# Notebook: a nanobody against a DUF4142 domain-containing protein

The target is a DUF4142 domain-containing protein, and the sequence shown may be one domain of it.

Target sequence: MNRFAPLLLATSLGLLAACHSGMSNRDYLHENVASWNGTVSMVEQWTNGPNGESFHASLQDGKSMQQHRFGLKNAHKEIADRLVFVQQFTHGKDADALHQNLLDSLKSTEHMFAVMEQLAALPDGYSEEQVTPLLQTLDEAVTRMDEDMQTLSDAQDAFAKAHRIHLQTTG

Starting nanobody, numbered sequentially along the chain: EVKLVESGGGLVQPGGSLRLSCAASGSVIPLFSMGWYRQTPGKQRDLVADISISDRTNYGDSVKGRFTISRDNTKNTVYLQMNSLKPEDTAVYYCYGQIFFAEPYWGQGTQVTVSS

Every structure and every binding effect below was computed, not measured, so whether any of these designs really binds is unknown.

## CDR1 and CDR3: positions 28, 100 and 102

Step 1 paired two mutations in the starting nanobody: valine 28 to arginine in CDR1, and phenylalanine 100 to tryptophan in CDR3. Val28 shared a backbone-to-backbone hydrogen bond with the target's Gln60 and lay against Asp61. Phe100 sat among the target's Phe55, His56, Met116 and Leu138. From what the model says, the pair likely enhanced binding, and it became the running best. Arg28 now rested on Asp61 and Gly62, and its side chain hydrogen-bonded to the backbone of Tyr126. Trp100 kept all of its predecessor's neighbors, added Gly52, and hydrogen-bonded through its side chain to the backbone of Trp46. A likely reason is that the larger aromatic ring filled more of a greasy site while adding a polar contact, but the two mutations were not separated.

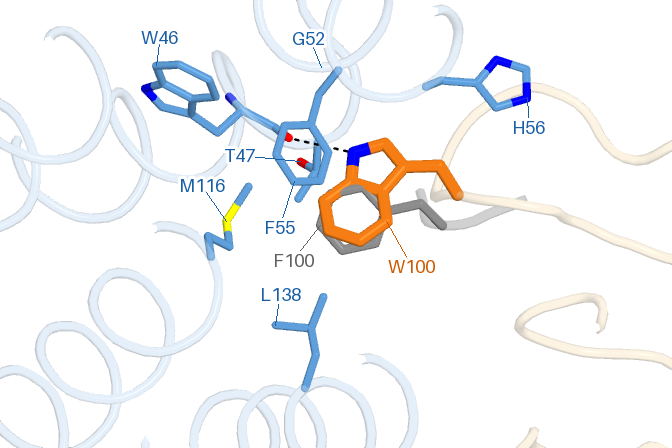
Phenylalanine 100 to tryptophan, with the old side chain in gray, the new one in orange and target residues, including Phe55, His56, Met116 and Leu138, in blue. Each close-up shows one of several predicted models, with close polar atoms joined by dashes; the text counts only contacts that most of the models share.

Step 2 changed alanine 102 to glycine, also in CDR3. Ala102 had a single neighbor on the target, His56, which its small methyl group rested against. The variant was scored against the running best, and its predicted binding was judged better, so glycine 102 was carried forward. The His56 contact disappeared, and the backbone of Gly102 formed a hydrogen bond to the target's Asn48. Glycine has no side chain and is more flexible than alanine, which may have let the loop settle into that bond.

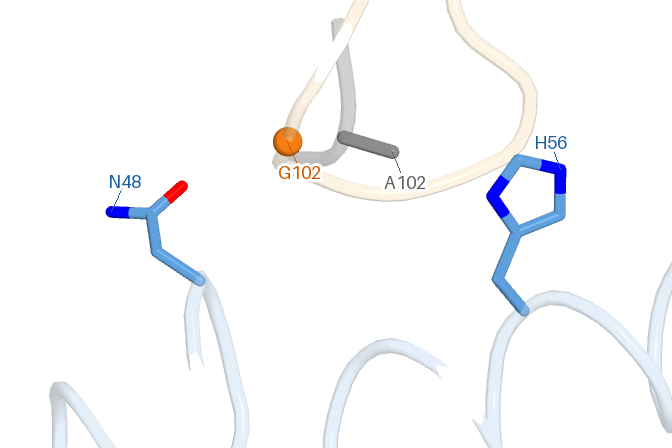
Alanine 102 to glycine, drawn with the target's Asn48 and His56.

## CDR1 and CDR2 around the target's Asp139

Step 3 combined phenylalanine 32 to glutamate in CDR1 with serine 54 to arginine in CDR2. Phe32 lay against the target's Leu135, Leu138 and Asp139. Ser54 hydrogen-bonded through its side chain to the backbone of Gln136 and to Asp139. For this double variant, computed affinity decreased by a large margin relative to the running best, which stayed as it was. Glu32 ended up close to Asp139, a residue of the same charge. Arg54 did gain a salt bridge with Asp139, but the binder's Arg56 lost its own, and Ser52 lost its hydrogen bond there. The likely problem was a greasy ring traded for a repelling charge, with the new arginine replacing existing contacts more than adding to them. The pair cannot be divided further.

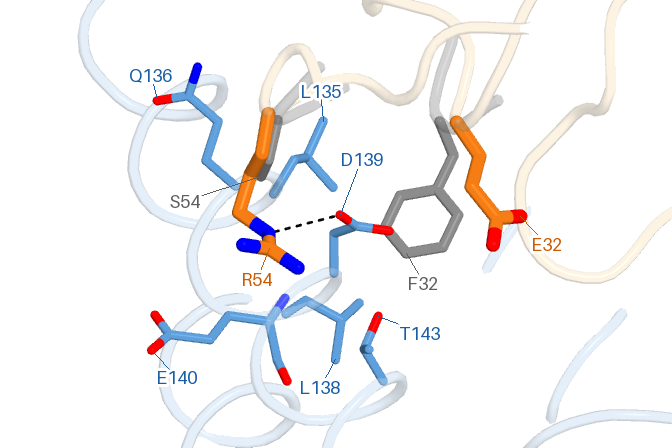
Serine 54 to arginine and phenylalanine 32 to glutamate, drawn near the target's Leu135, Gln136, Leu138 and Asp139.

## CDR3 position 100, with CDR1 position 28

Step 4 changed tryptophan 100 to proline. In the running best, Trp100 bonded to the backbone of Trp46 and was surrounded by the target's Gly52, Phe55, His56, Leu59, Met116 and Leu138. The way I see it, this mutation was a predicted loss for binding, and tryptophan stayed. Pro100 touched only Leu59 and Leu138, with a hydrogen bond from its backbone to His56. Gly102 lost its bond to Asn48, and the binder's Tyr105 let go of His56. The small, non-aromatic ring probably left much of the site unfilled.

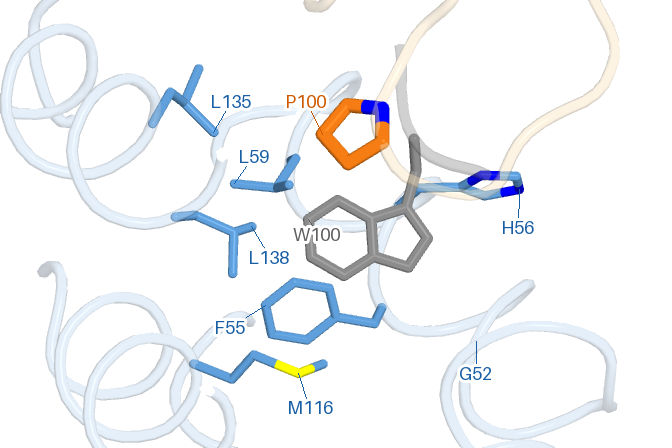
Tryptophan 100 to proline, drawn among the target's Phe55, His56, Leu59, Met116 and Leu138.

Step 5 made two mutations: arginine 28 to tyrosine and tryptophan 100 to phenylalanine. Arg28 by now lay only against the target's Gly62, while Trp100 held the contacts just described. Swapped into the running best, the pair impaired predicted binding to the target and was dropped. Tyr28 actually gained contacts, reaching Gln60, Asp61, Gly125 and Tyr126. Phe100 kept most of its greasy neighbors but lost Gly52 and the bond to Trp46, and Tyr105 lost its hydrogen bond to His56. The smaller ring's missing polar contact is a plausible cause, although the change at position 28 may have contributed.

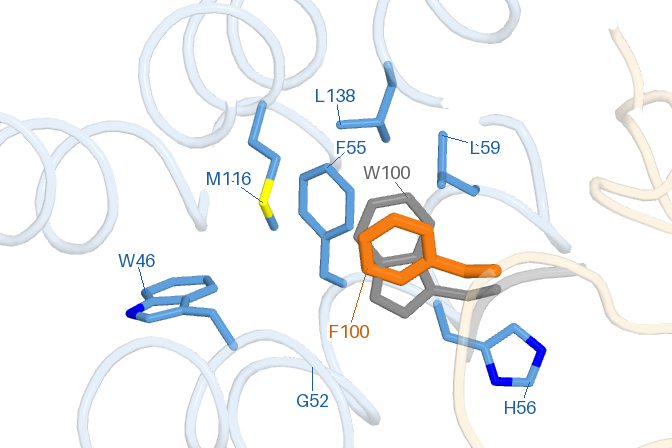
Tryptophan 100 to phenylalanine, drawn with the target's Trp46, Gly52, Phe55, His56 and Met116.

## CDR2 position 53 and CDR3 position 99

Step 6 joined isoleucine 53 to methionine in CDR2 with isoleucine 99 to threonine in CDR3. Ile53 rested on the target's Leu135, Gln136 and Asp139, and its backbone hydrogen-bonded to Gln136. Ile99 lay against His56, Leu59 and Gln60. From what the model says, this combination likely diminished binding severely, and both isoleucines were kept. Met53 held the same neighbors, but its backbone bond moved to Asp139. Thr99 kept only His56, and Ser54 lost its bond to the backbone of Gln136. Threonine is smaller and more polar than isoleucine, which fits the lost contacts, but the share of each mutation is unknown.

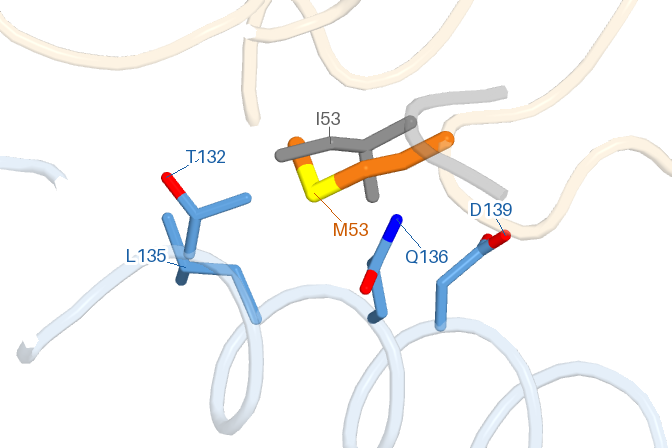
Isoleucine 53 to methionine, drawn with the target's Thr132, Leu135, Gln136 and Asp139.

Step 7 returned to position 100, changing tryptophan to isoleucine. The starting contacts were again the greasy cluster and the backbone of Trp46. The variant was scored against the running best, and its predicted binding was judged worse, so tryptophan remained. Ile100 still met Phe55, His56, Leu59 and Leu138, but lost Gly52, Met116 and the hydrogen bond. Tyr105 also came away from His56. Ile100 is greasy but smaller and not aromatic, so it probably covered less of the surface.

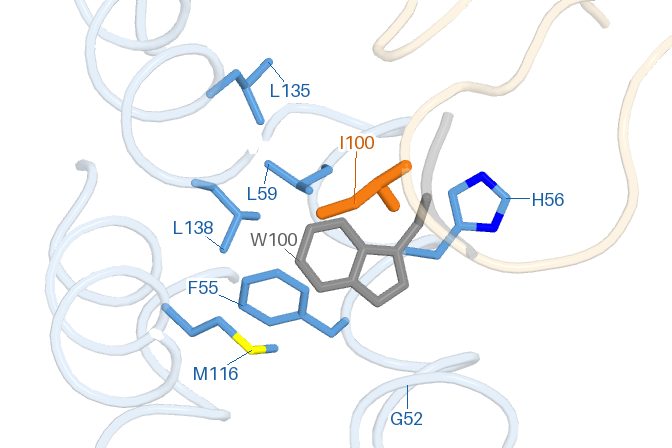
Tryptophan 100 to isoleucine, drawn among the target's Gly52, Phe55, His56, Leu59 and Met116.

Step 8 tested isoleucine 53 to proline together with isoleucine 99 to phenylalanine. The two isoleucines had the contacts given in step 6. For this double variant, modelled affinity decreased greatly relative to the running best, which was left unchanged. The model could not place either new residue reliably against the target, so there are no contacts from which to draw a reason, or to say which mutation mattered more.

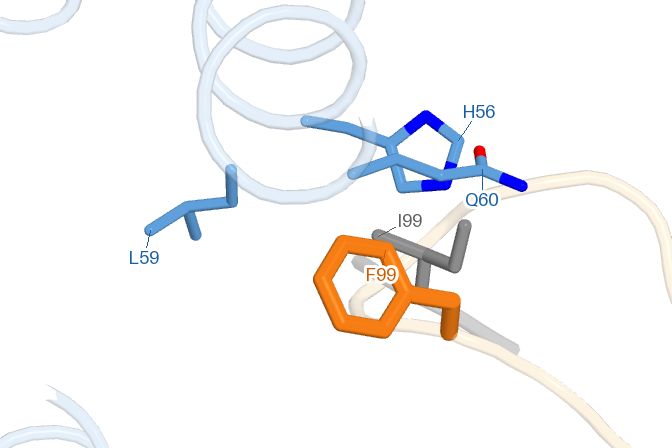
Isoleucine 99 to phenylalanine, drawn near the target's His56, Leu59 and Gln60.

## CDR1 position 28 and CDR2 position 52

Step 9 paired arginine 28 to glutamine with serine 52 to asparagine. Arg28 lay against the target's Gly62, and Ser52 hydrogen-bonded to Asp139. The way I see it, this pair was a large predicted loss for binding, and neither mutation was kept. Yet Gln28 gained a backbone-to-backbone bond with Gln60 and touched Asp61 as well as Gly62, and Asn52 kept the bond to Asp139. The one listed loss was Ser54's bond to the backbone of Gln136. The contacts do not explain so large a drop.

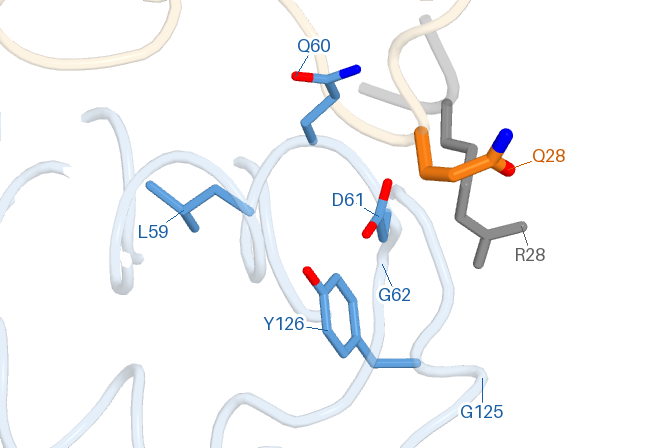
Arginine 28 to glutamine, drawn near the target's Gln60, Asp61, Gly62 and Tyr126.

## CDR3 positions 101 and 105, and CDR2 position 56

Step 10 changed phenylalanine 101 to valine. Phe101 rested on the target's Thr47 and Val142. Swapped into the running best, the change impaired predicted binding, and phenylalanine was retained. Val101 reached only Thr47, and the neighboring Gly102 lost its backbone bond to Asn48. The shorter, non-aromatic side chain probably could not span both residues.

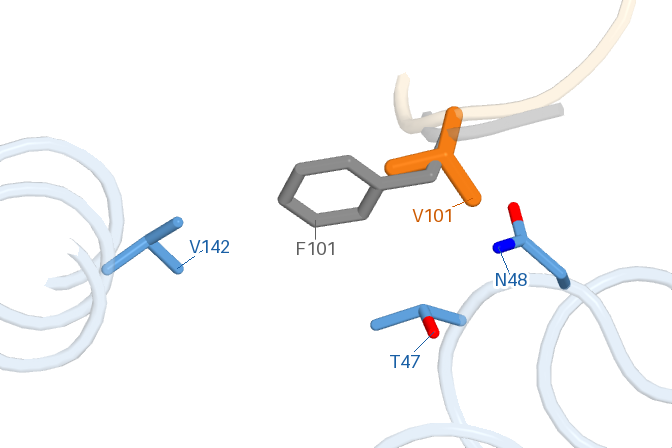
Phenylalanine 101 to valine, drawn with the target's Thr47, Asn48 and Val142.

Step 11 combined arginine 56 to tyrosine in CDR2 with tyrosine 105 to isoleucine in CDR3. Arg56 formed a salt bridge with the target's Asp139 and a hydrogen bond to Thr143. Tyr105 hydrogen-bonded to His56 and Gln60. From what the model says, the pair likely diminished binding, so the running best stood. Tyr56 touched only Glu140, and Ile105 had no steady contact with the target. Tyrosine carries no positive charge to pair with Asp139, and isoleucine cannot hydrogen-bond through its side chain. Either loss could be responsible.

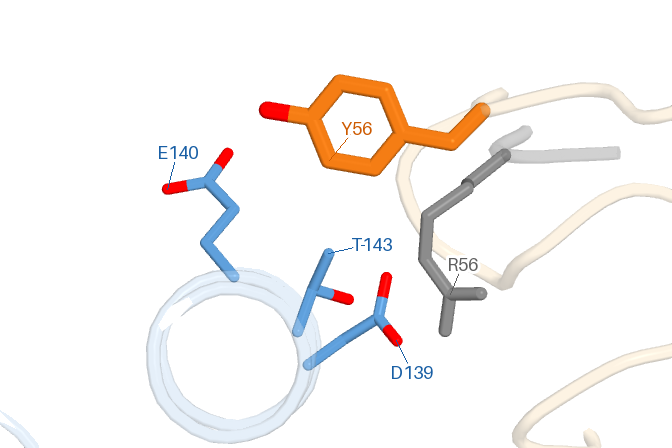
Arginine 56 to tyrosine, drawn with the target's Asp139, Glu140 and Thr143.

## CDR1 positions 29 to 31, and CDR3 position 103

Step 12 changed isoleucine 29 to threonine. Ile29 lay against the target's Leu59 and Val131, a purely greasy contact. The variant was scored against the running best, and its predicted binding was judged better, so threonine 29 was carried forward. Thr29 kept both neighbors and added side-chain hydrogen bonds to the backbone of Leu59 and to Tyr126. Arg28 also regained a backbone-to-backbone bond with Gln60. Threonine's hydroxyl beside its methyl group probably suited a spot that is part greasy, part polar.

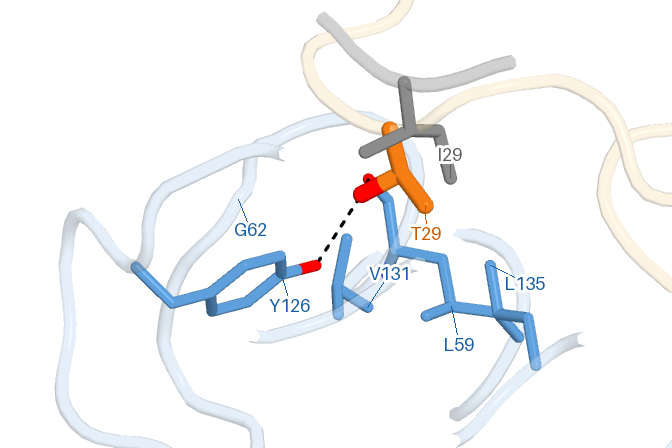
Isoleucine 29 to threonine, drawn with the target's Leu59, Tyr126 and Val131.

Step 13 paired leucine 31 to phenylalanine with glutamate 103 to serine. Neither original residue had a steady contact with the target. For this double variant, predicted affinity roughly matched the running best, which was not replaced. Phe31 and Ser103 made no steady contact either, and only small shifts appeared elsewhere. Positions that do not meet the target would be expected to matter little.

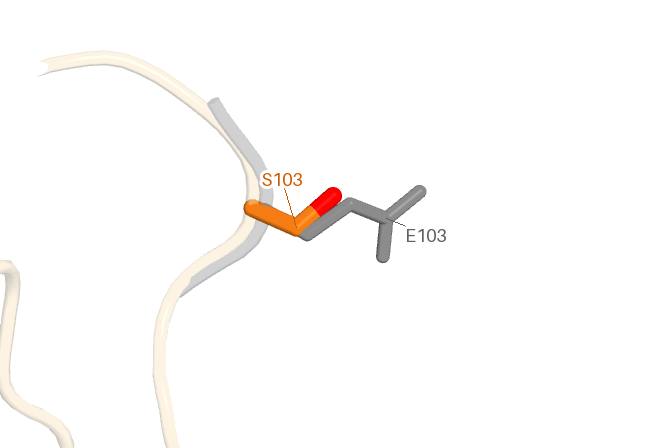
Glutamate 103 to serine, with no target residue close enough to be drawn.

Step 14 changed proline 30 to tryptophan. Pro30 rested on the target's Glu128. The way I see it, this was a large predicted loss for binding, and proline stayed. Trp30 kept Glu128 and added Val131, but Thr29 lost its bond to the backbone of Leu59 and Arg28 its backbone bond with Gln60. The bulky side chain probably disturbed its neighbors in CDR1.

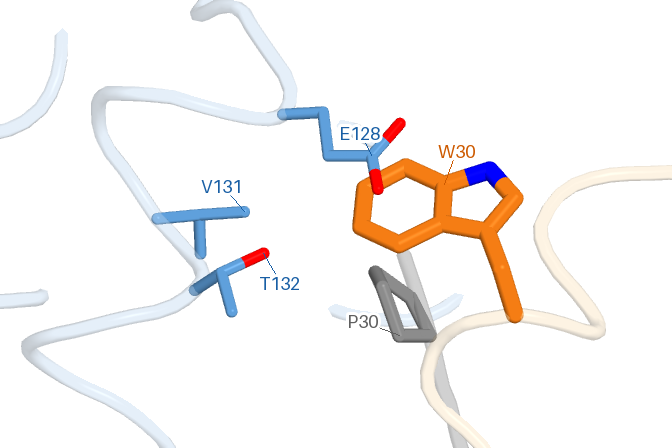
Proline 30 to tryptophan, drawn with the target's Glu128, Val131 and Thr132.

## CDR3 position 99, CDR1 position 30 and CDR2 position 56

Step 15 tested isoleucine 99 to methionine alone. Ile99 lay against the target's His56, Leu59 and Gln60. Swapped into the running best, the change impaired predicted binding, and isoleucine was kept. Met99 touched the same three residues, so the contacts say little about why. Methionine's greater flexibility may have carried a cost.

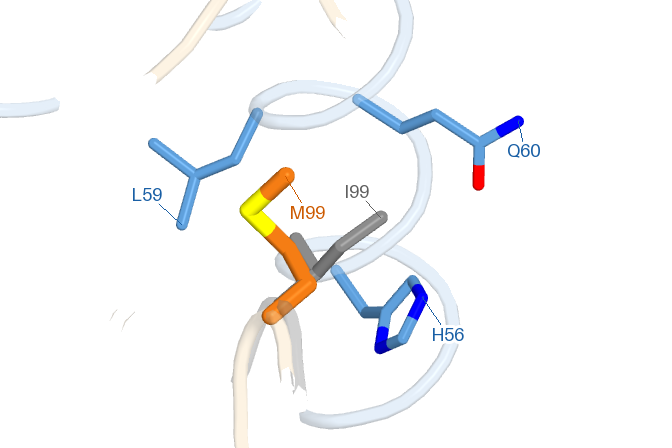
Isoleucine 99 to methionine, drawn with the target's His56, Leu59 and Gln60.

Step 16 changed proline 30 to phenylalanine, again starting from the contact with Glu128. From what the model says, the mutation likely diminished binding by a wide margin, and it was not adopted. Phe30 still met Glu128, but the same bonds from Thr29 and Arg28 were lost as with tryptophan. Aromatic bulk again seems the likeliest cause.

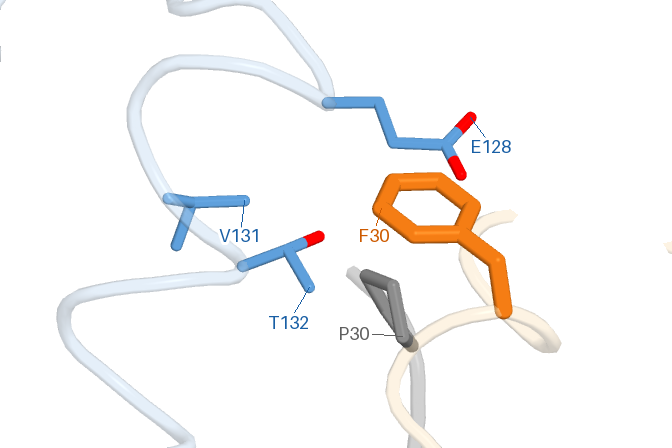
Proline 30 to phenylalanine, drawn with the target's Glu128, Val131 and Thr132.

Step 17 combined arginine 56 to lysine with isoleucine 99 to threonine. Arg56 held Asp139 and Thr143, and Ile99 its three usual neighbors. The variant was scored against the running best, and its predicted binding was judged worse, so both mutations were left out. Lys56 preserved the salt bridge and the hydrogen bond, while Thr99 kept only His56. The contacts point toward position 99, though the pair does not prove it.

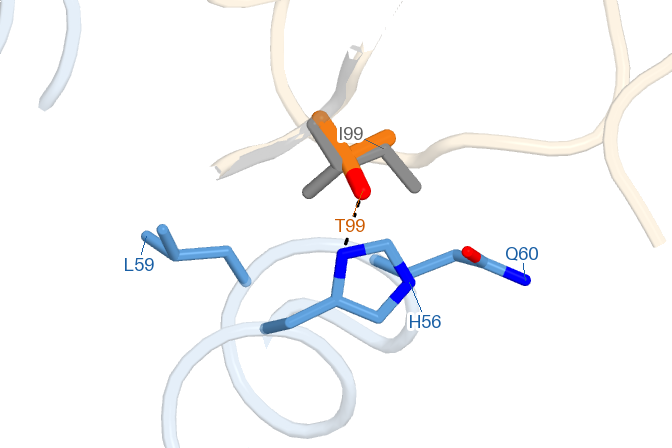
Isoleucine 99 to threonine, drawn with the target's His56, Leu59 and Gln60.

## The whole interface

The overall best was the step 12 design, carrying arginine 28, threonine 29, tryptophan 100 and glycine 102. It was predicted to bind far better than the starting nanobody.

Final nanobody: EVKLVESGGGLVQPGGSLRLSCAASGSRTPLFSMGWYRQTPGKQRDLVADISISDRTNYGDSVKGRFTISRDNTKNTVYLQMNSLKPEDTAVYYCYGQIWFGEPYWGQGTQVTVSS

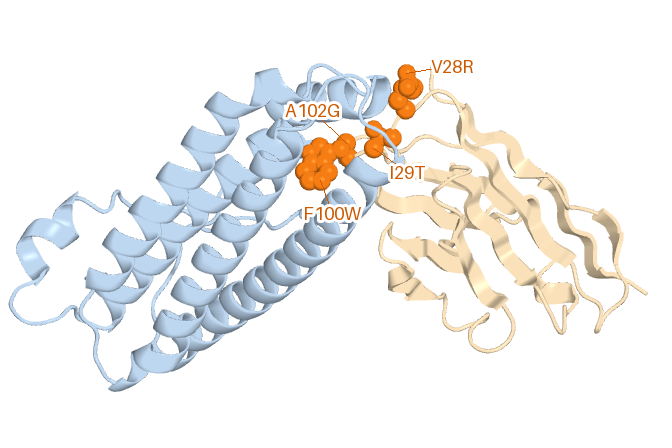
The whole final complex, with the target in pale blue, the binder in pale orange and the side chains that differ from the start as orange spheres.

## What this target wants from a binder

The predictions favor a large aromatic side chain at position 100, set among the target's Phe55, His56, Met116 and Leu138. Tryptophan outranked proline and isoleucine in single changes; its edge over phenylalanine was seen only in pairs. Position 101 favors phenylalanine over valine, and position 102 favors glycine over alanine.

In CDR1, threonine 29 joins greasy contact with hydrogen bonding, and proline 30 should not give way to a bulky aromatic. Arginine 28 appears in the best design, but its worth was never isolated.

Near Asp139, the predictions are consistent with keeping Phe32, Ser54 and a positive charge at position 56, and with avoiding a negative charge at position 32. These positions were tested only in pairs, as was isoleucine 53. Isoleucine 99 has firmer support, since methionine alone did worse. Positions 31 and 103 look tolerant and are poor places to seek gains.